The binder covers a surface made up of the target's N-terminal loop, its C-terminal helix and the edge of a nearby turn. The target is NADH dehydrogenase [ubiquinone] 1 alpha subcomplex subunit 2 from a protostome, and the binder is a 112-residue nanobody, numbered sequentially rather than by an antibody scheme. All structures and outcomes here are computed, and none has been tested experimentally.

Target sequence: MAANAAKALRFGPRLKELRIHLCQKTPASQGVREFIETHYVPVKQSNPNFPILIRECSDIQPRVWARYEFGQESSSSLSNLSKDEVMKVVTQMATA

Starting binder: EVQLVESGGGLVQAGGSLRLSCVASGIDIDNHLMAWYRQPPGNERDWVATIEDGAAILADSVKGRFTVSRDNAKNTLYLQMNSLEPEDTATYYCWDNNNNIWGQGTLVTVSS

This is the structural model for those sequences.
């Protein structure tokens, strides 16, 4: 059985781009790494034509950006969040 | 057979209140990610609120005035709208993210 069978998250109608930055090694990005390991595939399968941009960089604070219709953007810190807290932030931003 | 039906819209005076209902049939919305959107006349669709697992998040433009809730026994999502302003005039839609289903909308008109 797949670990943590994740619910499919469908992106809302306004979202145009989702980007997630994290560090491969630091504790601050641990929840983000676990989120990607657990949820990325189910989320991508629910949004197959939508690009999800994941970038790993040294010594960065983990963060998510959303770009919406008409050039609107928002971002939120993912530092030190648990996997479930990261999922909630991503869900909020992806459905706004 | 599976559908969401919004109701509770209408004409209301600025400063007034309305409660919108979104009744689901053919599916159980317990623990679903649900959202309210609105489309002002002649404009693009705006997000209003999202609710998952009893936790709700609202758009900045409606924080403090609107609340969202659900009643699982009635399979119904609610949007309570207080201190209504003319800028809240729109057709309001509910959305079930889990099933990717939209209602047909209910019109809210706020007069000054």
């Amino acid at each position: 059985m797949a670990a943590n069978a994740a619910k499919a998250l469908r992106f809302g109608p306004r979202l145009k781009e989702l980007r997630i930055h994290l560090c491969q090694k630091t504790p601050a990005s641990q929840g983000v790494r676990e989120f990607i390991e657990t949820h990325y595939v189910p989320v991508k399968q629910s949004n197959p034509n939508f690009p999800i941009l994941i970038r790993e960089c040294s010594d960065i604070q983990p963060r998510v950006w959303a770009r919406y219709e008409f050039g609107q953007e928002s971002s939120s810190s993912l530092s030190n969040l648990s996997k479930d807290e990261v999922m909630k932030v991503v869900t909020q931003m992806a459905t706004a | 057979e599976v559908q969401l039906v919004e109701s509770g819209g209408g004409l209301v005076q600025a400063g007034g209140s309305l409660r919108l209902s979104c009744v689901a049939s053919g599916i159980d919305i317990d623990n679903h990610l649900m959202a309210w959107y609105r489309q002002p006349p002649g404009n693009e669709r705006d997000w209003v609120a999202t609710i998952e697992d009893g936790a709700a998040i609202l758009a900045d433009s409606v924080k403090g005035r609107f609340t969202v809730s659900r009643d699982n026994a009635k399979n119904t999502l609610y949007l309570q709208m207080n201190s209504l302003e003319p800028e809240d005039t729109a057709t309001y839609y509910c959305w079930d993210n889990n099933n990717n289903i939209w209602g047909q909308g209910t019109l809210v008109t706020v007069s000054s």

At the outset, the binder's CDR3 lies against target Arg10 and Gly12, while its CDR1 and CDR2 meet the helix around Gln92 and Thr95. Framework residues cover target Pro13, Phe70 and Ala96. Each variant mutates the binder and is compared with the baseline, the best design up to that point.

E52L, in CDR2 of the binder, weakens predicted binding to the target. Glu52 only grazes target Thr91, and with leucine in its place the complex cannot be modelled with confidence. So marginal a contact does little to explain the loss, and the mutation is set aside.

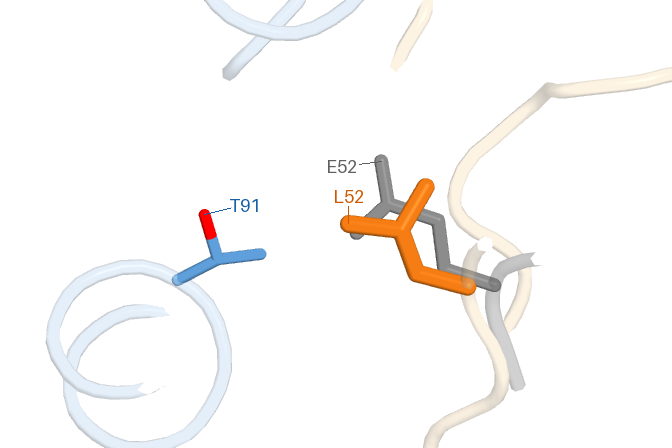
E52L beside target Thr91, with the old side chain in gray, the new one in orange and the target in blue. Dashes in these pictures mark polar contacts in a single prediction; the text follows the consensus of the predictions, so the two can differ.

In the next variant, N98G/N99R renders the binder less sticky toward the target in the prediction. Both CDR3 asparagines merely brush target Arg10, and the variant has no reliable pose. Glycine may loosen the loop, or the added arginine may be repelled by this basic part of the target. Neither is kept.

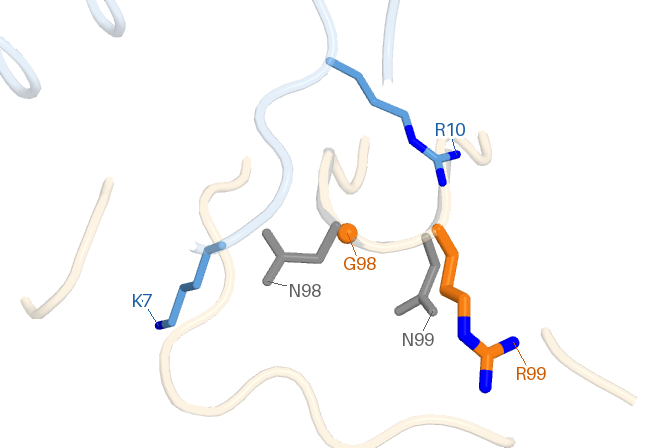
N98G/N99R laid onto the baseline pose, near target Lys7 and Arg10.

L33T/N97Y makes predicted binding weaker. In the baseline, Leu33 of CDR1 rests on target Thr95, while Asn97 of CDR3 lies against target Arg10 and hydrogen-bonds to its backbone. The variant's placement is uncertain. It alters contacts with both helix and loop, so neither mutation can be blamed alone.

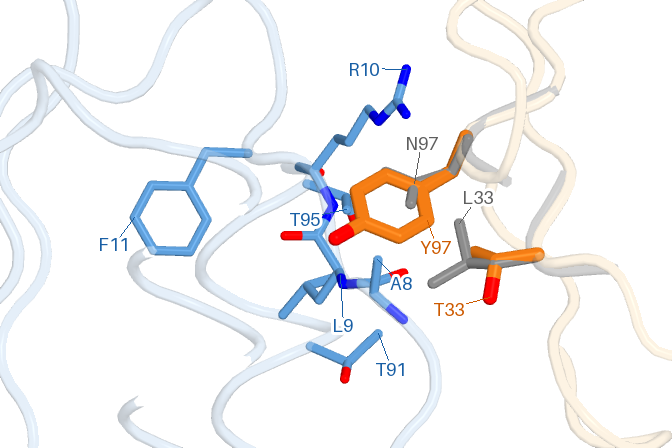
L33T/N97Y superposed on the baseline pose, with target Ala8 to Phe11, Thr91 and Thr95.

L33R/I57V in the binder lowers its predicted affinity for the target, and no dependable pose emerges. Arginine puts a charge where Leu33 meets target Thr95, and valine shortens the CDR2 side chain that touches target Gln92. Either could cost nonpolar contact with the helix, and the starting design remains the baseline.

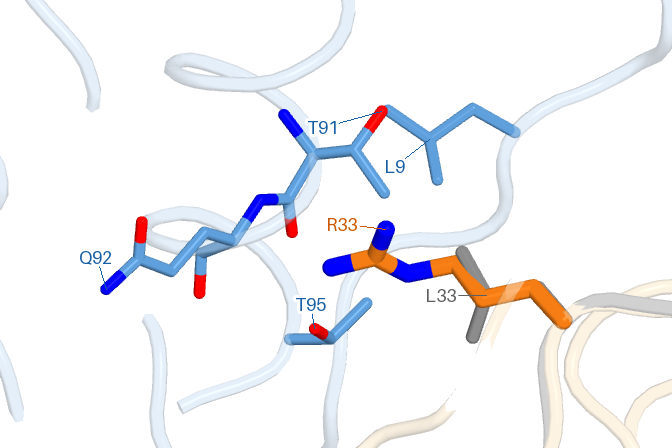
L33R placed on the baseline pose, among target Leu9, Thr91, Gln92 and Thr95.

With L33I/E52L, the binder is predicted to be stickier toward the target. Position 33 exchanges its contact with target Thr95 for Leu9 and Thr91, so the branched isoleucine spans loop and helix. Leu52 settles against target Lys88 and Thr91, where glutamate hardly made contact. Since E52L alone is unfavorable, the gain appears to come from Ile33 or from the two working together. Both enter the baseline.

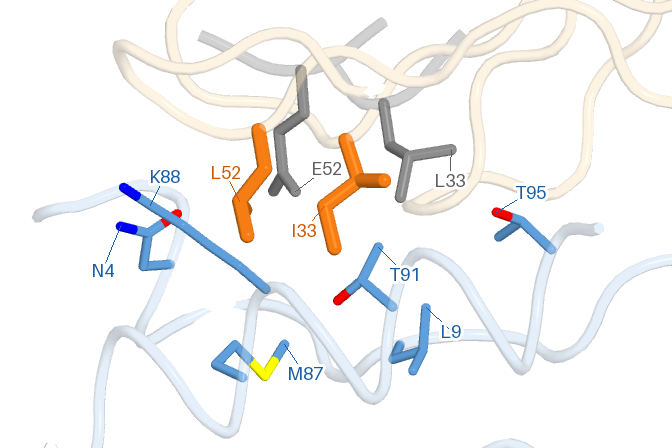
L33I/E52L with target Asn4, Leu9, Met87, Lys88, Thr91 and Thr95.

N98F/N100K makes computed binding much weaker. In the current baseline, the backbone of binder Asn98 hydrogen-bonds to target Arg10, and binder Asn100 leans on the same arginine. The variant cannot be positioned reliably. A bulky ring may disturb CDR3, and lysine may be repelled by Arg10, but the two effects are not separated.

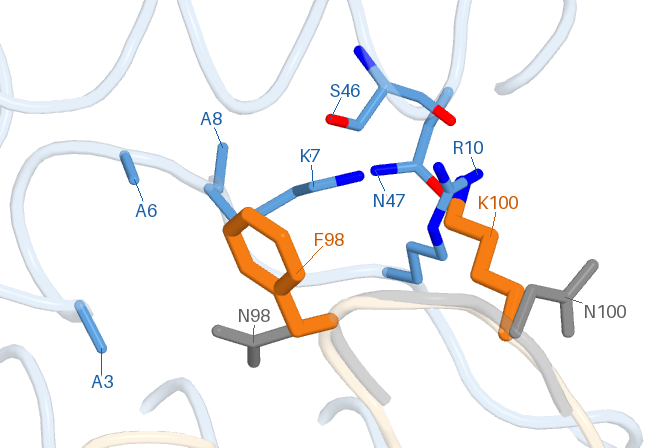
N98F/N100K overlaid on the baseline pose, near target residues including Lys7, Ala8 and Arg10.

D53N/N97Y in the binder greatly weakens predicted binding and leaves the pose unresolved. Asp53 of CDR2 has no lasting target contact at this stage, whereas Asn97 hydrogen-bonds with target Arg10 through both its own backbone and the arginine's. Tyrosine at 97 is therefore the likelier cause, though it is not tested alone.

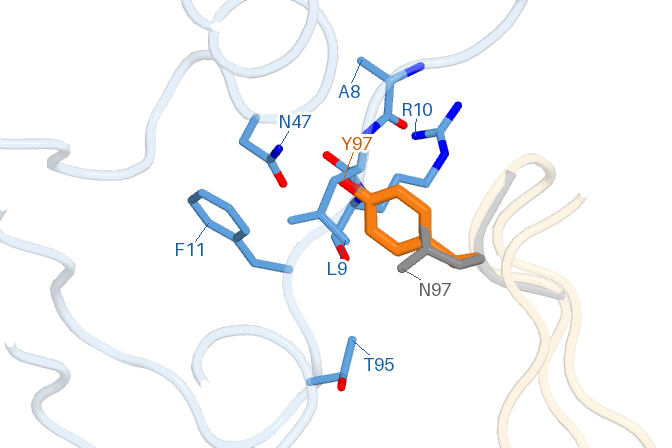
N97Y set on the baseline pose, with target Ala8 to Phe11, Asn47 and Thr95.

I57F renders the binder far stickier toward the target in the model. Phenylalanine touches the same target residues as isoleucine, Lys88 and Gln92, and binder Thr50 gains packing against target Thr95. The broad ring plausibly covers the aliphatic stems of lysine and glutamine more fully, seating CDR2 better on the helix. Phe57 is carried forward.

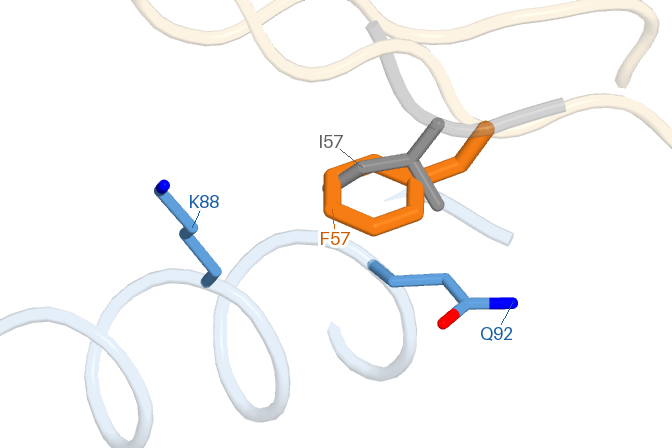
I57F against target Lys88 and Gln92.

T50I/N97R makes predicted binding far weaker, with no trustworthy pose. Thr50 in CDR2 both hydrogen-bonds to and packs against target Thr95, and isoleucine lacks the hydroxyl for that bond. Arginine at 97 replaces a compact amide with a long cation next to target Arg10. Either could account for the loss, and both are dropped.

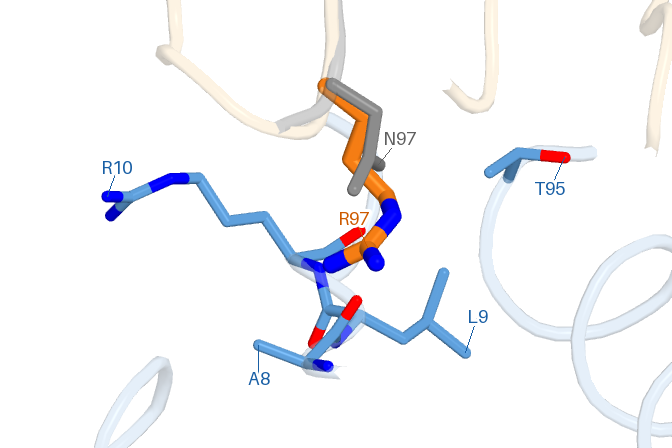
N97R mapped onto the baseline pose, beside target Ala8, Leu9, Arg10 and Thr95.

W95Q, in CDR3 of the binder, sharply reduces predicted affinity. Trp95 lies over target Arg10 and Gly12, and with glutamine the binder finds no well-defined position. Glycine leaves the target backbone open to a flat ring, and a narrower, polar side chain probably cannot fill that space.

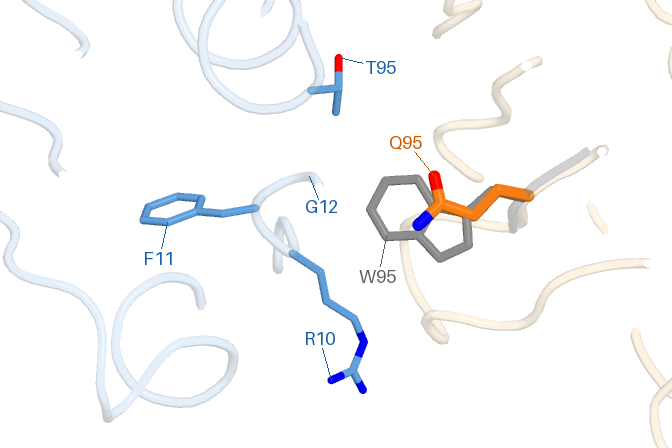
W95Q laid onto the baseline pose, with target Arg10, Phe11, Gly12 and Thr95.

In another variant, A55D/F57L leaves the binder much less sticky by prediction. Ala55 in CDR2 touches target Lys88, and aspartate forms a salt bridge with it instead. Leu57, however, keeps only target Gln92, and binder Thr50 loses its packing on target Thr95. The new ion pair apparently does not make up for the missing ring, although A55D is not assessed separately.

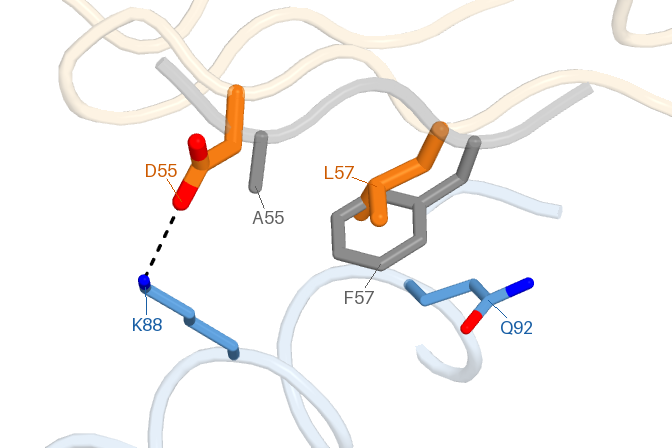
A55D/F57L beside target Lys88 and Gln92.

T50W/D53G makes modelled binding much weaker, and the binder's placement becomes doubtful. Tryptophan puts a large ring where Thr50 hydrogen-bonds to target Thr95, which may crowd the helix. Glycine removes a salt bridge that binder Asp53 makes with target Lys7 in this baseline. The share of each is unknown.

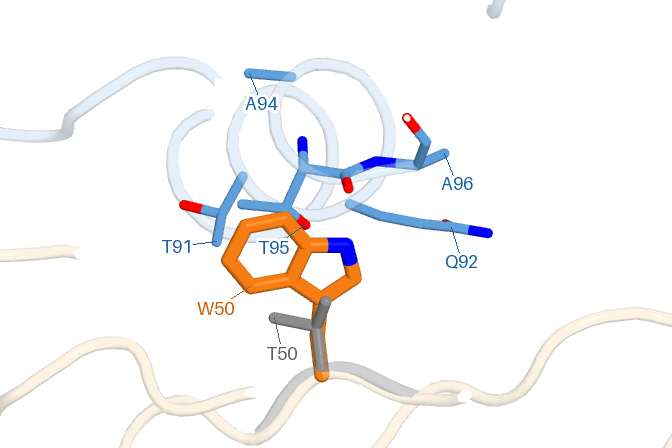
T50W superposed on the baseline pose, with target Thr91, Gln92 and Ala94 to Ala96.

N97Q in the binder greatly weakens predicted binding to the target. Glutamine retains the amide and adds only a methylene, yet the close hydrogen-bonded fit to target Arg10 gives way to an uncertain pose. Together with the tyrosine and arginine variants, this suggests that the site has no room for a side chain longer than asparagine.

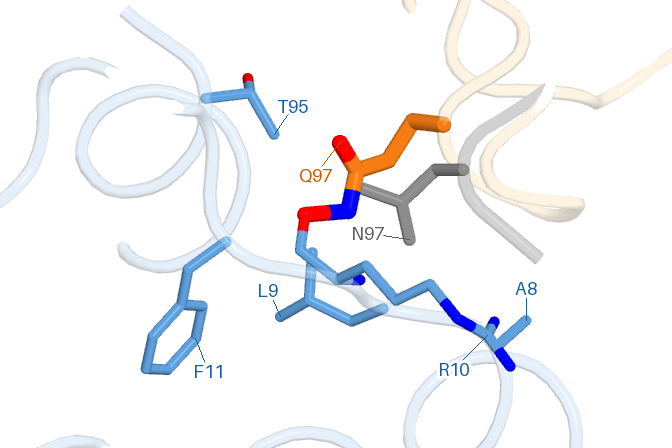
N97Q near target Ala8 to Phe11 and Thr95.

With D53G/F57Y, the binder is expected to be far less sticky toward the target. Gly53 gives up the salt bridge to target Lys7, and Tyr57 touches target Gln92 but no longer Lys88. The added hydroxyl may displace the ring, or glycine may make CDR2 too flexible. The baseline keeps Asp53 and Phe57.

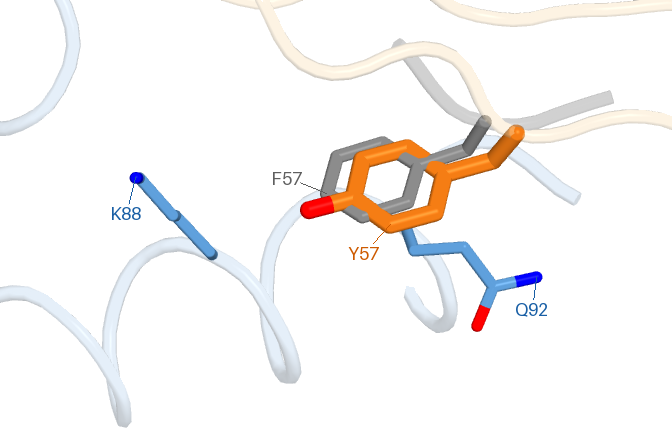
F57Y beside target Lys88 and Gln92.

A55T makes predicted binding stronger. Threonine preserves alanine's packing against target Lys88 and adds a hydrogen bond to it. A small side chain bearing both a methyl and a hydroxyl seems well matched to lysine, which has a nonpolar stem and a polar tip. Thr55 joins the baseline.

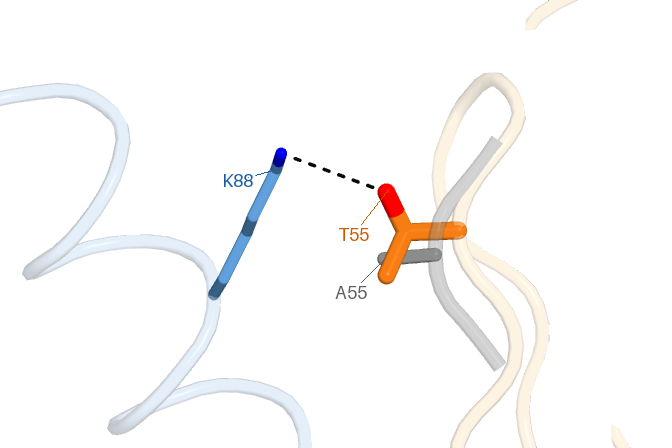
A55T next to target Lys88.

F57D in the binder severely weakens computed binding. Aspartate keeps contact with target Gln92 but loses Lys88, despite their opposite charges. Binder Thr55 also lets go of Lys88, and binder Leu52 leaves target Met87, while binder Trp95 gains contact with target Thr95. The phenyl ring thus appears to hold its CDR2 neighbors on the helix, and it is retained.

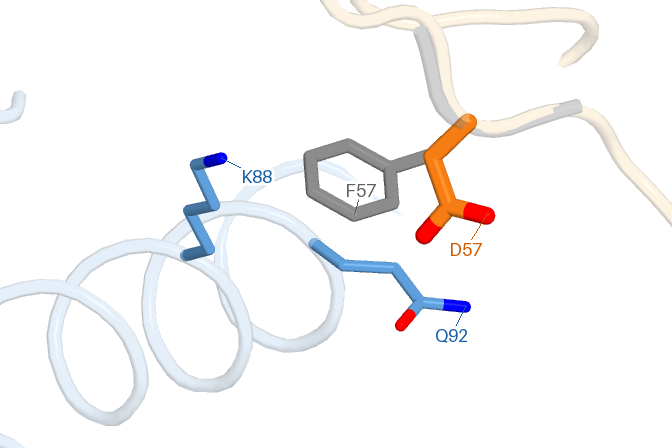
F57D with target Lys88 and Gln92.

In the following variant, D53E/N99D renders the binder stickier in the prediction. Glu53 loses the salt bridge to target Lys7, and position 99 has no persistent target contact before or after. Binder Asn98, however, gains a hydrogen bond to the backbone of Lys7. Extra negative charge near the basic loop may help, but the mutated residues' own contacts do not explain the gain. Both mutations are adopted.

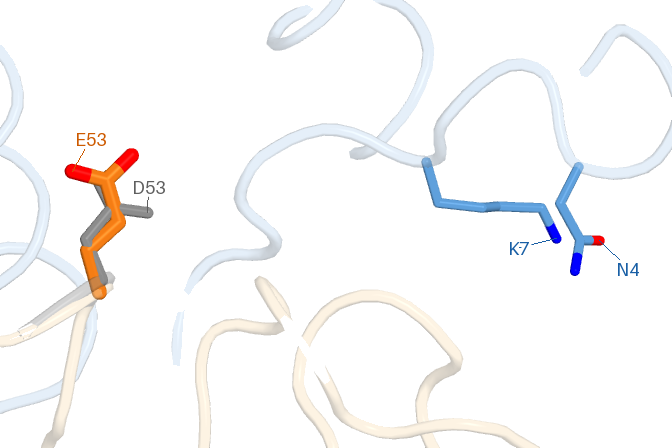
D53E near target Asn4 and Lys7.

D30E makes predicted binding essentially no different. Neither aspartate nor glutamate at this CDR1 position holds any contact with the target, and the charge is unchanged. The baseline keeps Asp30.

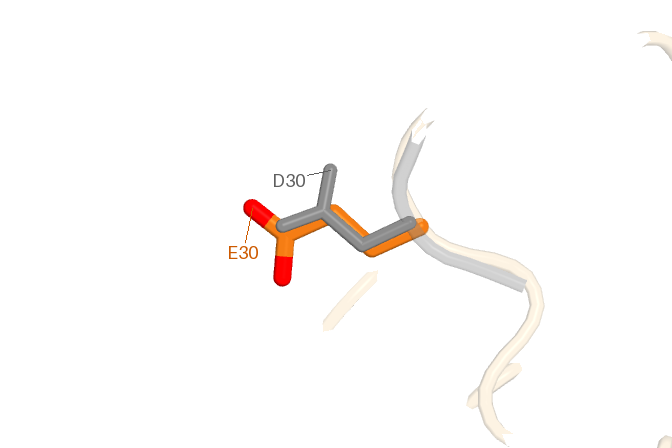
D30E, with no target residue close enough to be drawn.

The best design overall carries L33I/E52L/D53E/A55T/I57F/N99D. Its interface is modelled with confidence, and it is predicted to bind far better than the starting nanobody.

Final binder: EVQLVESGGGLVQAGGSLRLSCVASGIDIDNHIMAWYRQPPGNERDWVATILEGTAFLADSVKGRFTVSRDNAKNTLYLQMNSLEPEDTATYYCWDNNDNIWGQGTLVTVSS

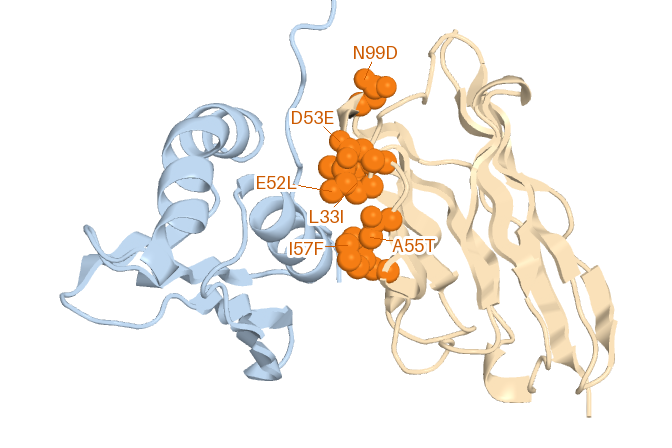
The whole final complex, with the target in pale blue, the binder in pale orange and the side chains that differ from the start as orange spheres.

On the target's helix, the predictions favor mostly nonpolar coverage with well-placed hydroxyls. Binder Phe57 covers Lys88 and Gln92, and binder Thr55 and Thr50 hydrogen-bond to Lys88 and Thr95, respectively. Binder Ile33 and Leu52, favorable as a pair, meet at target Thr91, with Ile33 also reaching Leu9. On the target's loop, the predictions favor the binder's original large ring at Trp95 and short amide at Asn97, with Asn100 alongside Arg10 and Asn98 bonded to the Lys7 backbone. The binder framework, which is not varied, completes the interface: Tyr37 and Trp102 lie on target Pro13, Trp47 on Thr95 and Ala96, and Glu44 on Phe70, albeit close to the like-charged Glu69.

The predictions argue against lengthening binder residue 97, removing the tryptophan at 95 or replacing the phenylalanine at 57. On the less direct evidence of paired mutations, they also disfavor larger side chains at 50, glycine at 53 and added positive charge in CDR3 near target Arg10. Salt bridges are a poor guide to predicted affinity here, since one variant gains one and fares much worse, while another loses one and improves.